Interviewer: What is the target, and where is its site?

Designer: It is a DUF2750 domain-containing protein from Alteromonadales. The site spans two charged helices, a loop and a short stretch of strand.

Interviewer: The target sequence is: MSLGSQISAFCKDVKKHQEVWLIEFEEDQFLEWIEEDGTRVLPIWSTESRVERTLQRLDQFGNGTPCGFTFDSFVEEWLPELKEAGIKLGPNWAGDNLTGTTLFPDELIGRIERC

The starting antibody Fv is: VH: EVQLQESGPSLVKPSQTLSLTCSVTGDSVTDDDWSWIRKFPGNKLEYMGYIEDGGSTYYHPSLKSRISITRDTSKNQYYLQLNSVTTEDTATYYCASMLLDVWGAGTTVTVSS VL: DIVLTQSPATLSVTPGDSVSLSCRASQSVYAKLHWYQQKSHESPRLLIKYISKLESGIPSRFSGSGSGTDFTLSINSVETEDFGMYFCQQSFSLPLTFGGGTKLEIK

Computed backbone of the complex, before any changes:
């Protein structure tokens, strides 16, 4: 899937379902990614199915499970802390190497408002 | 509410190709991942494969040489094609969402001469 | 492929009894074990996902427990509508696999 289509699908799905999904390991431990420059990225998915197929392809995250939030609760509870910590979002990352675009939280919100 | 319904032949002769249709309502076939499952006589369930919202597929290794899952976005349908069937392919075939939380009613296919 | 072994194959009970159905995996599936019910002439119905998470609309008399390789579906006070087949299913590794099922029948 192309990088542009990952964000387009995220926008479409959020408008339709109003949900955001993370990969959760044991209690309150969520998948994060570290870019080569040290930047922390939180991968997020627009559907539970996208999380499931990602997990089924990536043996190293075998103990991870989908954890869903309403979009509003994600914006209210997660985004402020992500912004303060300088953590980027990775919407709908996919593939055997878990690839995709990263956006700062305000950039993603802007994209959702415009789509 | 998402609803799935299988359609196709109830009887297929050995060596022929089994073709089934799943009609999707309440969702777009390009908005989710969709699967095929079958249940053999004796209550053994087999996950056959899926098609992703982007069109990529996964197939059970034992079926990979004979199975094809495709879709038609204009008809909001996805399809199962199973080539070179034998009596061992006699089963009830289900379409279902990838998460297996929504299932069609099932269609029984007998492979017999 | 991960093999799921369900026991017993058949369980005969009277309405009001409490029962437990077993599912054993050939290797750890972590928490990725799910339970389905299939009544006569119906399609499978998801009851419980991720060991113990009850699906919307499923009665609270159903519960799930276990970890790793050993899992249990429990029905507290079986009702007449509960008779049918029960299957476990793992989603940890492709191909996804189902157990052989337990038939719950009236005594």
């Amino acid at each position: 899937m192309s990088l542009g289509s990952q964000i387009s699908a995220f926008c479409k799905d959020v408008k339709k379902h109003q949900e955001v999904w993370l990969i959760e390991f044991e209690e309150d431990q969520f998948l994060e990614w570290i870019e080569e420059d040290g930047t922390r990225v939180l991968p997020i998915w627009s559907t539970e199915s996208r999380v499931e197929r990602t997990l089924q392809r990536l043996d190293q995250f075998g103990n991870g499970t989908p954890c869903g939030f309403t979009f509003d609760s994600f914006v209210e509870e997660w985004l402020p802390e992500l912004k303060e910590a300088g953590i980027k979002l990775g919407p709908n990352w996919a593939g055997d190497n878990l690839t995709g675009t990263t956006l700062f939280p305000d950039e993603l919100i802007g994209r959702i408002e415009r789509c | 509410e998402v609803q799935l319904q299988e359609s196709g032949p109830s009887l297929v002769k050995p060596s022929q190709t089994l073709s089934l249709t799943c009609s999707v309502t309440g969702d777009s076939v390009t908005d989710d991942d969709w699967s095929w499952i079958r249940k053999f006589p004796g209550n053994k369930l087999e996950y056959m494969g899926y098609i992703e919202d982007g069109g990529s597929t996964y197939y059970h290794p034992s079926l990979k040489s004979r199975i094809s899952i495709t879709r038609d976005t204009s008809k909001n349908q996805y399809y199962l094609q199973l080539n070179s069937v034998t009596t061992e392919d006699t089963a009830t075939y289900y379409c279902a969402s990838m998460l297996l939380d929504v299932w069609g009613a099932g269609t029984t296919v007998t492979v017999s001469s | 492929d991960i093999v799921l072994t369900q026991s017993p194959a058949t369980l005969s009970v009277t309405p009001g009894d409490s029962v437990s159905l077993s599912c054993r995996a050939s290797q750890s599936v972590y928490a990725k074990l799910h339970w389905y019910q299939q009544k006569s002439h119906e399609s499978p119905r998801l009851l419980i996902k991720y060991i113990s998470k009850l699906e919307s609309g499923i009665p609270s008399r159903f519960s799930g427990s276990g970890s790793g390789t050993d899992f249990t579906l429990s029905i507290n006070s079986v009702e007449t509508e509960d008779f049918g087949m029960y299957f476990c299913q793992q989603s940890f590794s492709l191909p996804l696999t189902f157990g052989g099922g337990t038939k719950l029948e009236i005594k």

How should we read the positions and outcomes?

Designer: Numbering is sequential along each chain. Binder residues carry HC or LC, for heavy or light chain; unlabelled residues are the target's. Every structure and outcome reflects a computed view of the interface, not a measurement. Each step is compared with the incumbent, the best design so far.

Interviewer: What does HC Asp53→Ser + LC Leu94→Arg do?

Designer: It is predicted to be harmful. HC Asp53 forms salt bridges with Arg50 and Arg53, and LC Leu94 rests against Gln56. The variant has no reliable pose, but losing an acid and adding a positive charge probably suits this arginine-rich helix poorly.

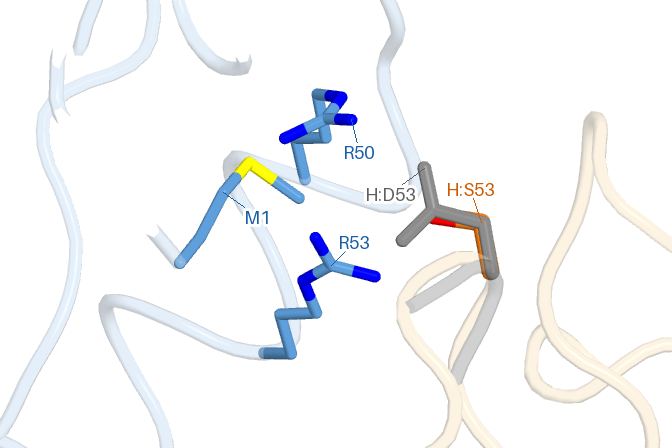
HC Asp53→Ser, overlaid on the earlier pose near Arg50 and Arg53, with the old side chain gray, the new orange and target residues blue. Only one of the repeated predictions is pictured each time, with dashes for its possible hydrogen bonds; a bond that most other predictions lack is treated as absent in the text.

Interviewer: And HC Glu52→Lys + LC Leu96→Ala?

Designer: This pair is predicted to be damaging. HC Glu52 lies against Arg53, while LC Leu96 grazes Gln56. The new contacts are uncertain, though lysine may repel Arg53.

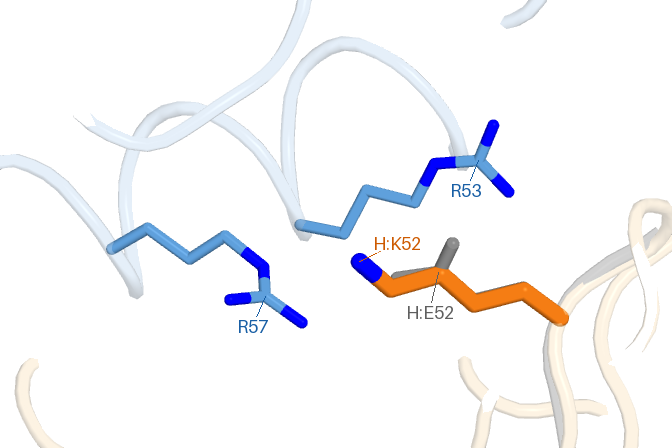
HC Glu52→Lys, overlaid on the earlier pose near Arg53 and Arg57.

Interviewer: What about HC Leu99→Met + LC Tyr50→Ser?

Designer: That is predicted to be very harmful. HC Leu99 contacts Glu48, Ser49 and Glu52; LC Tyr50 hydrogen-bonds to Glu52 and covers Thr65 and Pro66. No dependable pose emerges, and serine seems too short for both of the tyrosine's jobs.

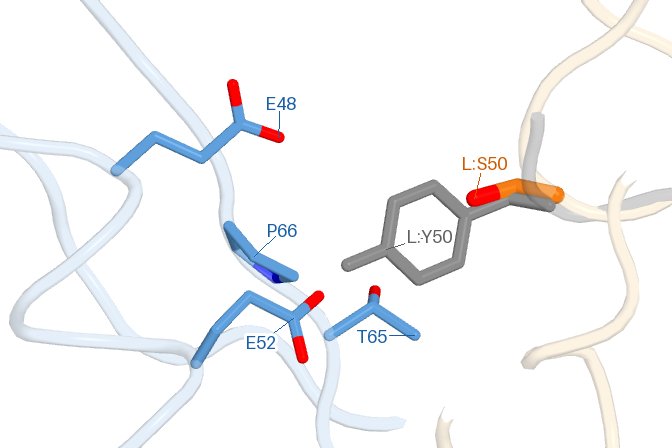
LC Tyr50→Ser, overlaid on the earlier pose near Glu52, Thr65 and Pro66.

Interviewer: HC Asp53→Glu + LC Tyr30→Lys?

Designer: Together they are predicted to be severely damaging, and the binder's placement is unclear. The longer acid may fit Arg50 and Arg53 badly, or lysine may poorly replace the ring lying against Gly62 and Asn63.

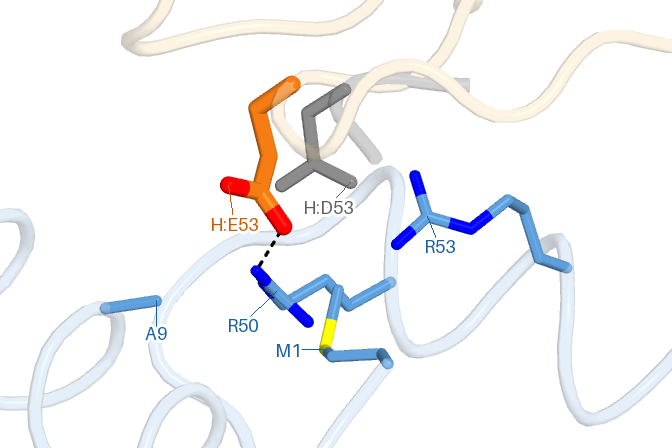
HC Asp53→Glu beside Arg50 and Arg53.

Interviewer: How does HC Met98→Phe + LC Lys32→Arg fare?

Designer: It is predicted to be helpful and becomes the incumbent. HC Met98 contacts Arg53, whereas phenylalanine also reaches Ser49 and Glu52. LC Lys32 hydrogen-bonds to the backbone of Gly62 and Gly64; arginine bonds to that of Leu55 and Gly62 and leans on Leu55. Either larger side chain may fill the interface better. Elsewhere, hydrogen bonds link LC Ala31's backbone to Asn63 and LC Ser91 to Glu52, while HC Asp33 loses Ser49 and LC Phe92 loses Gly62.

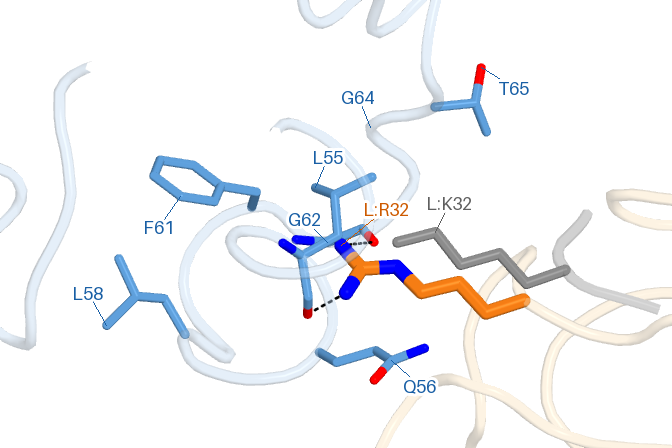
LC Lys32→Arg beside Leu55, Gly62 and Gly64.

Interviewer: And LC Ala31→Asn + LC Ser91→Ala?

Designer: This step is predicted to be advantageous, and both mutations are kept. LC Asn31 retains the backbone bond to Asn63, nestles against that residue and adds a hydrogen bond to its backbone. That may outweigh LC Ala91 losing the bond to Glu52, and HC Asp53 now sitting near the like-charged Asp13.

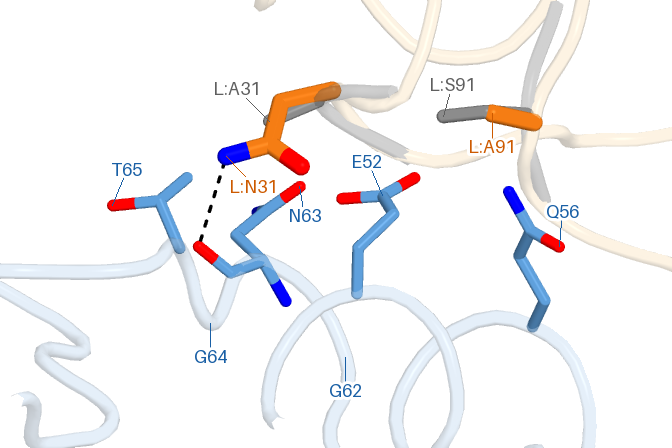
LC Ala31→Asn + LC Ser91→Ala beside Glu52, Gln56 and Asn63.

Interviewer: HC Phe98→Ile + LC Leu94→Phe?

Designer: That is predicted to be very damaging. Isoleucine keeps Ser49 but loses Glu52 and Arg53, the likely cost, since LC position 94 only skims the target either way. HC Tyr58 gains a hydrogen bond to Arg57, while HC Asp31 loses its packing against Lys16.

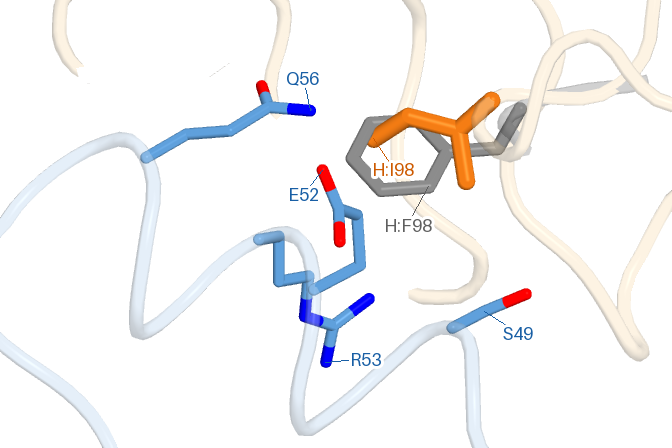
HC Phe98→Ile beside Ser49, Glu52 and Arg53.

Interviewer: What of HC Ser28→Gln + HC Phe98→Pro + LC Asn31→Gln?

Designer: The trio is predicted to be strongly harmful. Proline merely brushes Ser49, and LC Gln31 trades the Asn63 bonds for contact with Thr65. Both losses plausibly matter, despite new bonds from LC Arg32 to the target backbone. HC position 28 still just grazes Lys16.

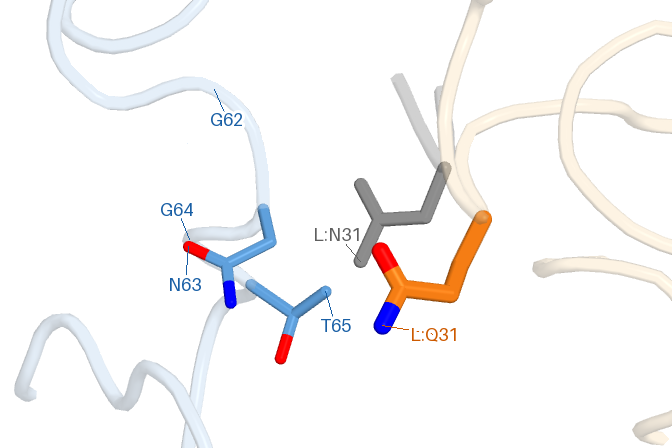
LC Asn31→Gln beside Asn63 and Thr65.

Interviewer: HC Tyr50→Trp + LC Tyr30→His + LC Lys49→Tyr?

Designer: These are predicted to be harmful. HC Trp50 loses the hydrogen bond to Arg57, LC His30 keeps Gly62 but not Asn63, and LC Tyr49 gives up the salt bridge to Glu48. Any of these could be responsible.

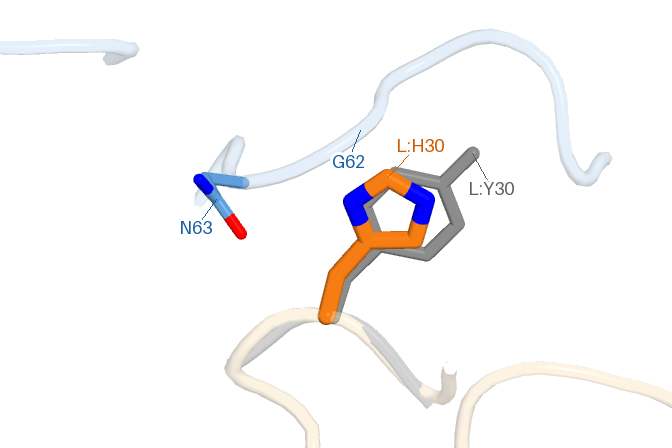
LC Tyr30→His beside Gly62 and Asn63.

Interviewer: How about HC Phe98→Leu + LC Tyr50→Gly + LC Leu94→Ile?

Designer: It is predicted to be severely damaging, with no trustworthy pose. Both rings contacting Glu52 disappear, which probably matters more than altering LC Leu94, only loosely near Gln56 and Arg57.

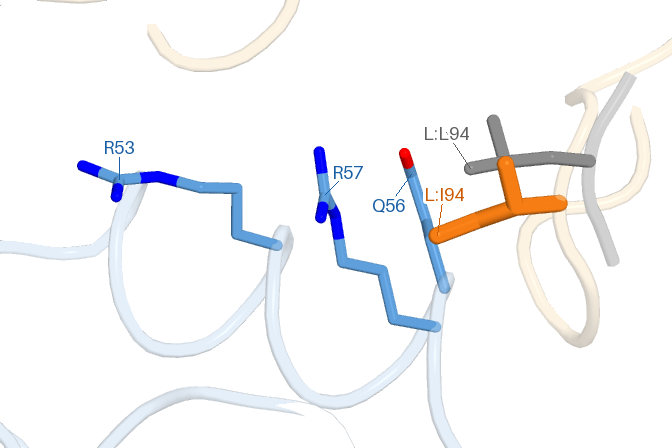
LC Leu94→Ile, overlaid on the earlier pose near Gln56 and Arg57.

Interviewer: HC Asp33→Arg + HC Asp53→Tyr + LC Arg32→Gly?

Designer: This combination is predicted to be very harmful. It removes acids paired with Arg53 and the side chain holding the backbone of Gly62 and Gly64. The new arrangement is unresolved, but HC Arg33 would probably repel Arg53.

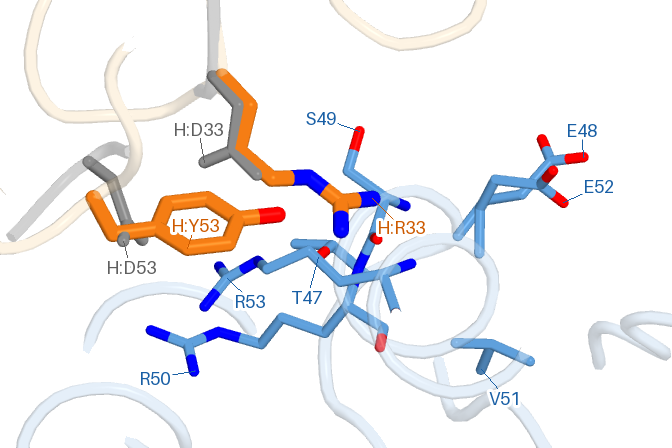
HC Asp53→Tyr + HC Asp33→Arg, overlaid on the earlier pose near Arg50 and Arg53.

Interviewer: And HC Asp33→Gln + HC Phe98→Asn + LC Asn31→Gln?

Designer: Those are predicted to be highly damaging, leaving the pose uncertain. The heavy-chain amides presumably replace neither the salt bridge to Arg53 nor the ring's packing, and LC Gln31 may be too long for Asn63.

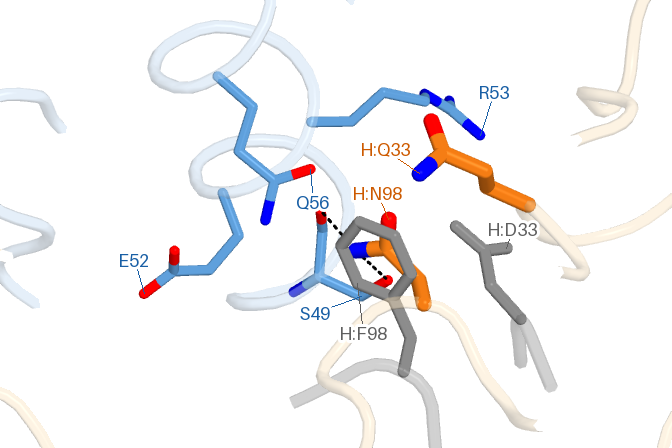
HC Phe98→Asn + HC Asp33→Gln beside Ser49, Glu52 and Arg53.

Interviewer: HC Asp31→Glu + HC Phe98→Gln + LC Ala91→Ser?

Designer: The step is predicted to be very harmful. HC Glu31 preserves the salt bridges to Lys12 and Lys16, and LC position 91 stays marginal. Suspicion falls on HC Gln98, which exchanges broad packing for a hydrogen bond to Gln56.

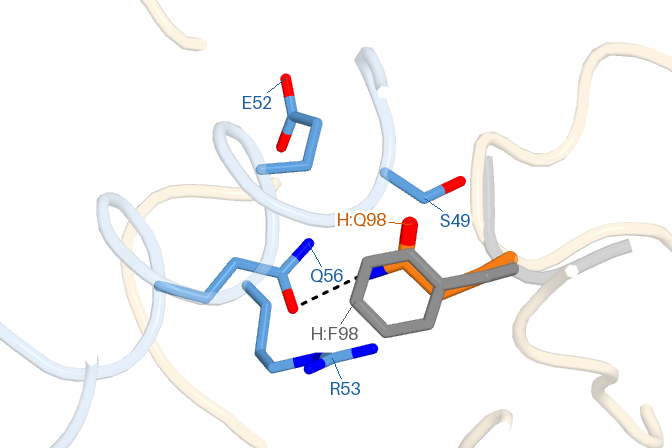
HC Phe98→Gln beside Glu52, Arg53 and Gln56.

Interviewer: What happens with HC Asp32→Gly + HC Gly54→Asp + HC Leu99→Trp?

Designer: It is predicted to be severely damaging, and the binder cannot be placed reliably. Glycine removes the side chain hydrogen-bonding to Ser49, and tryptophan may crowd leucine's place against Glu48 and Glu52. HC Gly54 has no stable contact to lose.

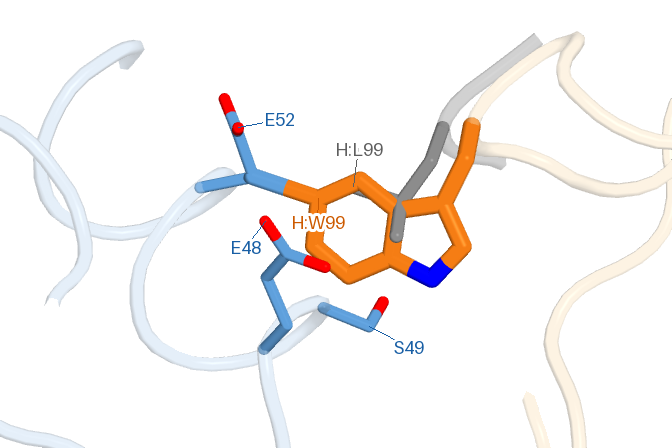
HC Leu99→Trp beside Glu48, Ser49 and Glu52.

Interviewer: HC Glu52→Arg + LC Tyr50→Ser?

Designer: That pair is predicted to be strongly harmful. In the incumbent, HC Glu52 forms salt bridges with Arg53 and Arg57, so arginine probably brings repulsion. The ring covering Thr65 and Pro66 also goes, and no clear pose remains.

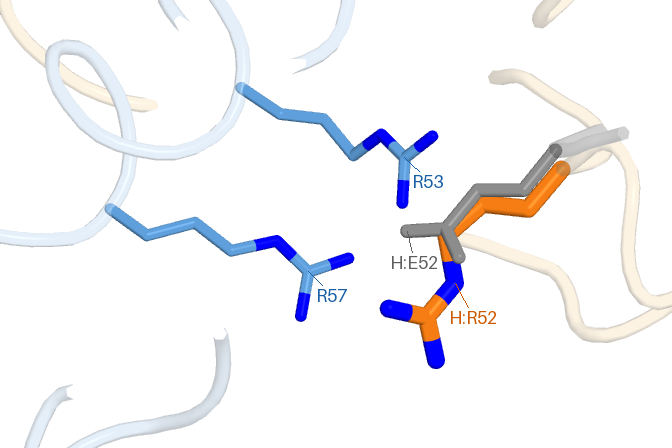
HC Glu52→Arg, overlaid on the earlier pose near Arg53 and Arg57.

Interviewer: HC Asp32→Glu + HC Gly54→Ser + LC Val29→Ile?

Designer: This is predicted to be helpful, and all three mutations join the incumbent. HC Glu32 swaps a hydrogen bond to Ser49 for a salt bridge with Lys16 and a hydrogen bond to His17. Its longer reach is a plausible explanation, though the other mutations, which make no lasting target contact, could act indirectly.

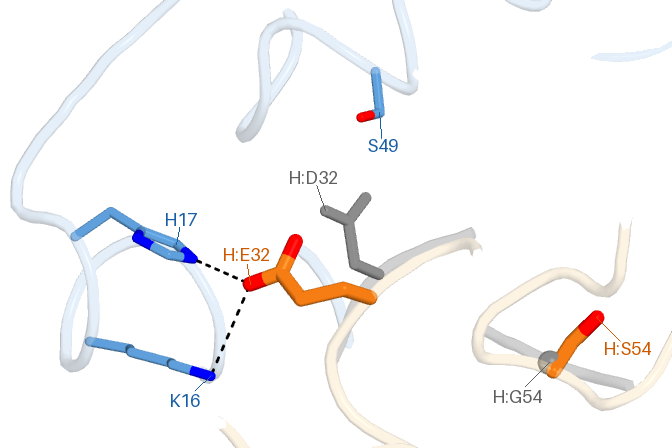
HC Asp32→Glu + HC Gly54→Ser, shown with Lys16, His17 and Ser49.

Interviewer: And HC Tyr58→Phe + HC Phe98→Tyr?

Designer: They are predicted to be harmful. HC Tyr98 keeps the ring's packing and adds a hydrogen bond to Gln56, while HC Phe58 loses only a faint touch on Arg57. The contacts do not explain this outcome.

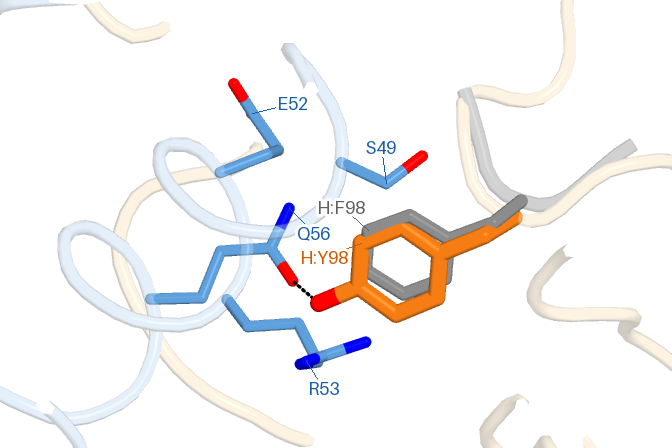
HC Phe98→Tyr beside Ser49, Glu52, Arg53 and Gln56.

Interviewer: Which design comes out best overall?

Designer: The one carrying HC Asp32→Glu + HC Gly54→Ser + HC Met98→Phe + LC Val29→Ile + LC Ala31→Asn + LC Lys32→Arg + LC Ser91→Ala. This set is predicted to be highly advantageous over the start, with a confidently modelled interface.

Its sequences are: VH: EVQLQESGPSLVKPSQTLSLTCSVTGDSVTDEDWSWIRKFPGNKLEYMGYIEDSGSTYYHPSLKSRISITRDTSKNQYYLQLNSVTTEDTATYYCASFLLDVWGAGTTVTVSS VL: DIVLTQSPATLSVTPGDSVSLSCRASQSIYNRLHWYQQKSHESPRLLIKYISKLESGIPSRFSGSGSGTDFTLSINSVETEDFGMYFCQQAFSLPLTFGGGTKLEIK

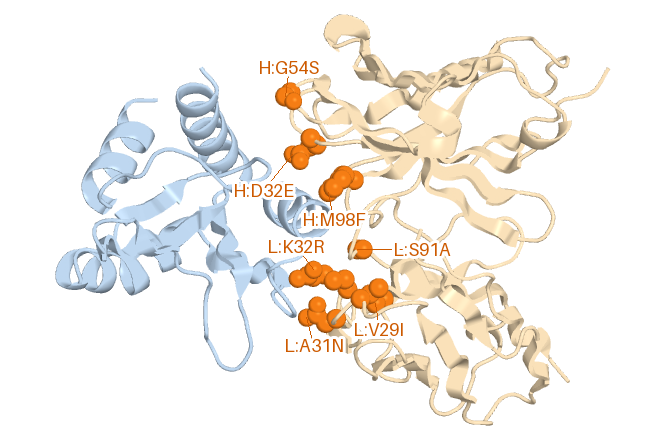
The final complex, with the target pale blue, the binder pale orange and side chains that differ from the start as orange spheres.

Interviewer: So what does this target want from a binder?

Designer: The predictions favor acids facing its basic residues: HC Asp27, HC Asp31 and HC Glu32 around Lys12, Lys16 and His17, and HC Asp33, HC Glu52 and HC Asp53 around Arg50, Arg53 and Arg57. They favor the aromatic HC Phe98 and aliphatic HC Leu99 against the helix around Glu52, with HC Tyr50 bonding to Arg57 and LC Lys49 pairing with Glu48.

Along the loop and strand, they favor rings at LC Tyr30 and LC Tyr50, plus side chains that hydrogen-bond to the target backbone, LC Asn31 and LC Arg32. Because the mutations come in groups, each preference is an inference. Still, the predictions argue against neutralizing or reversing the acids, shrinking those tyrosines, or replacing HC Phe98 with a smaller or more polar side chain.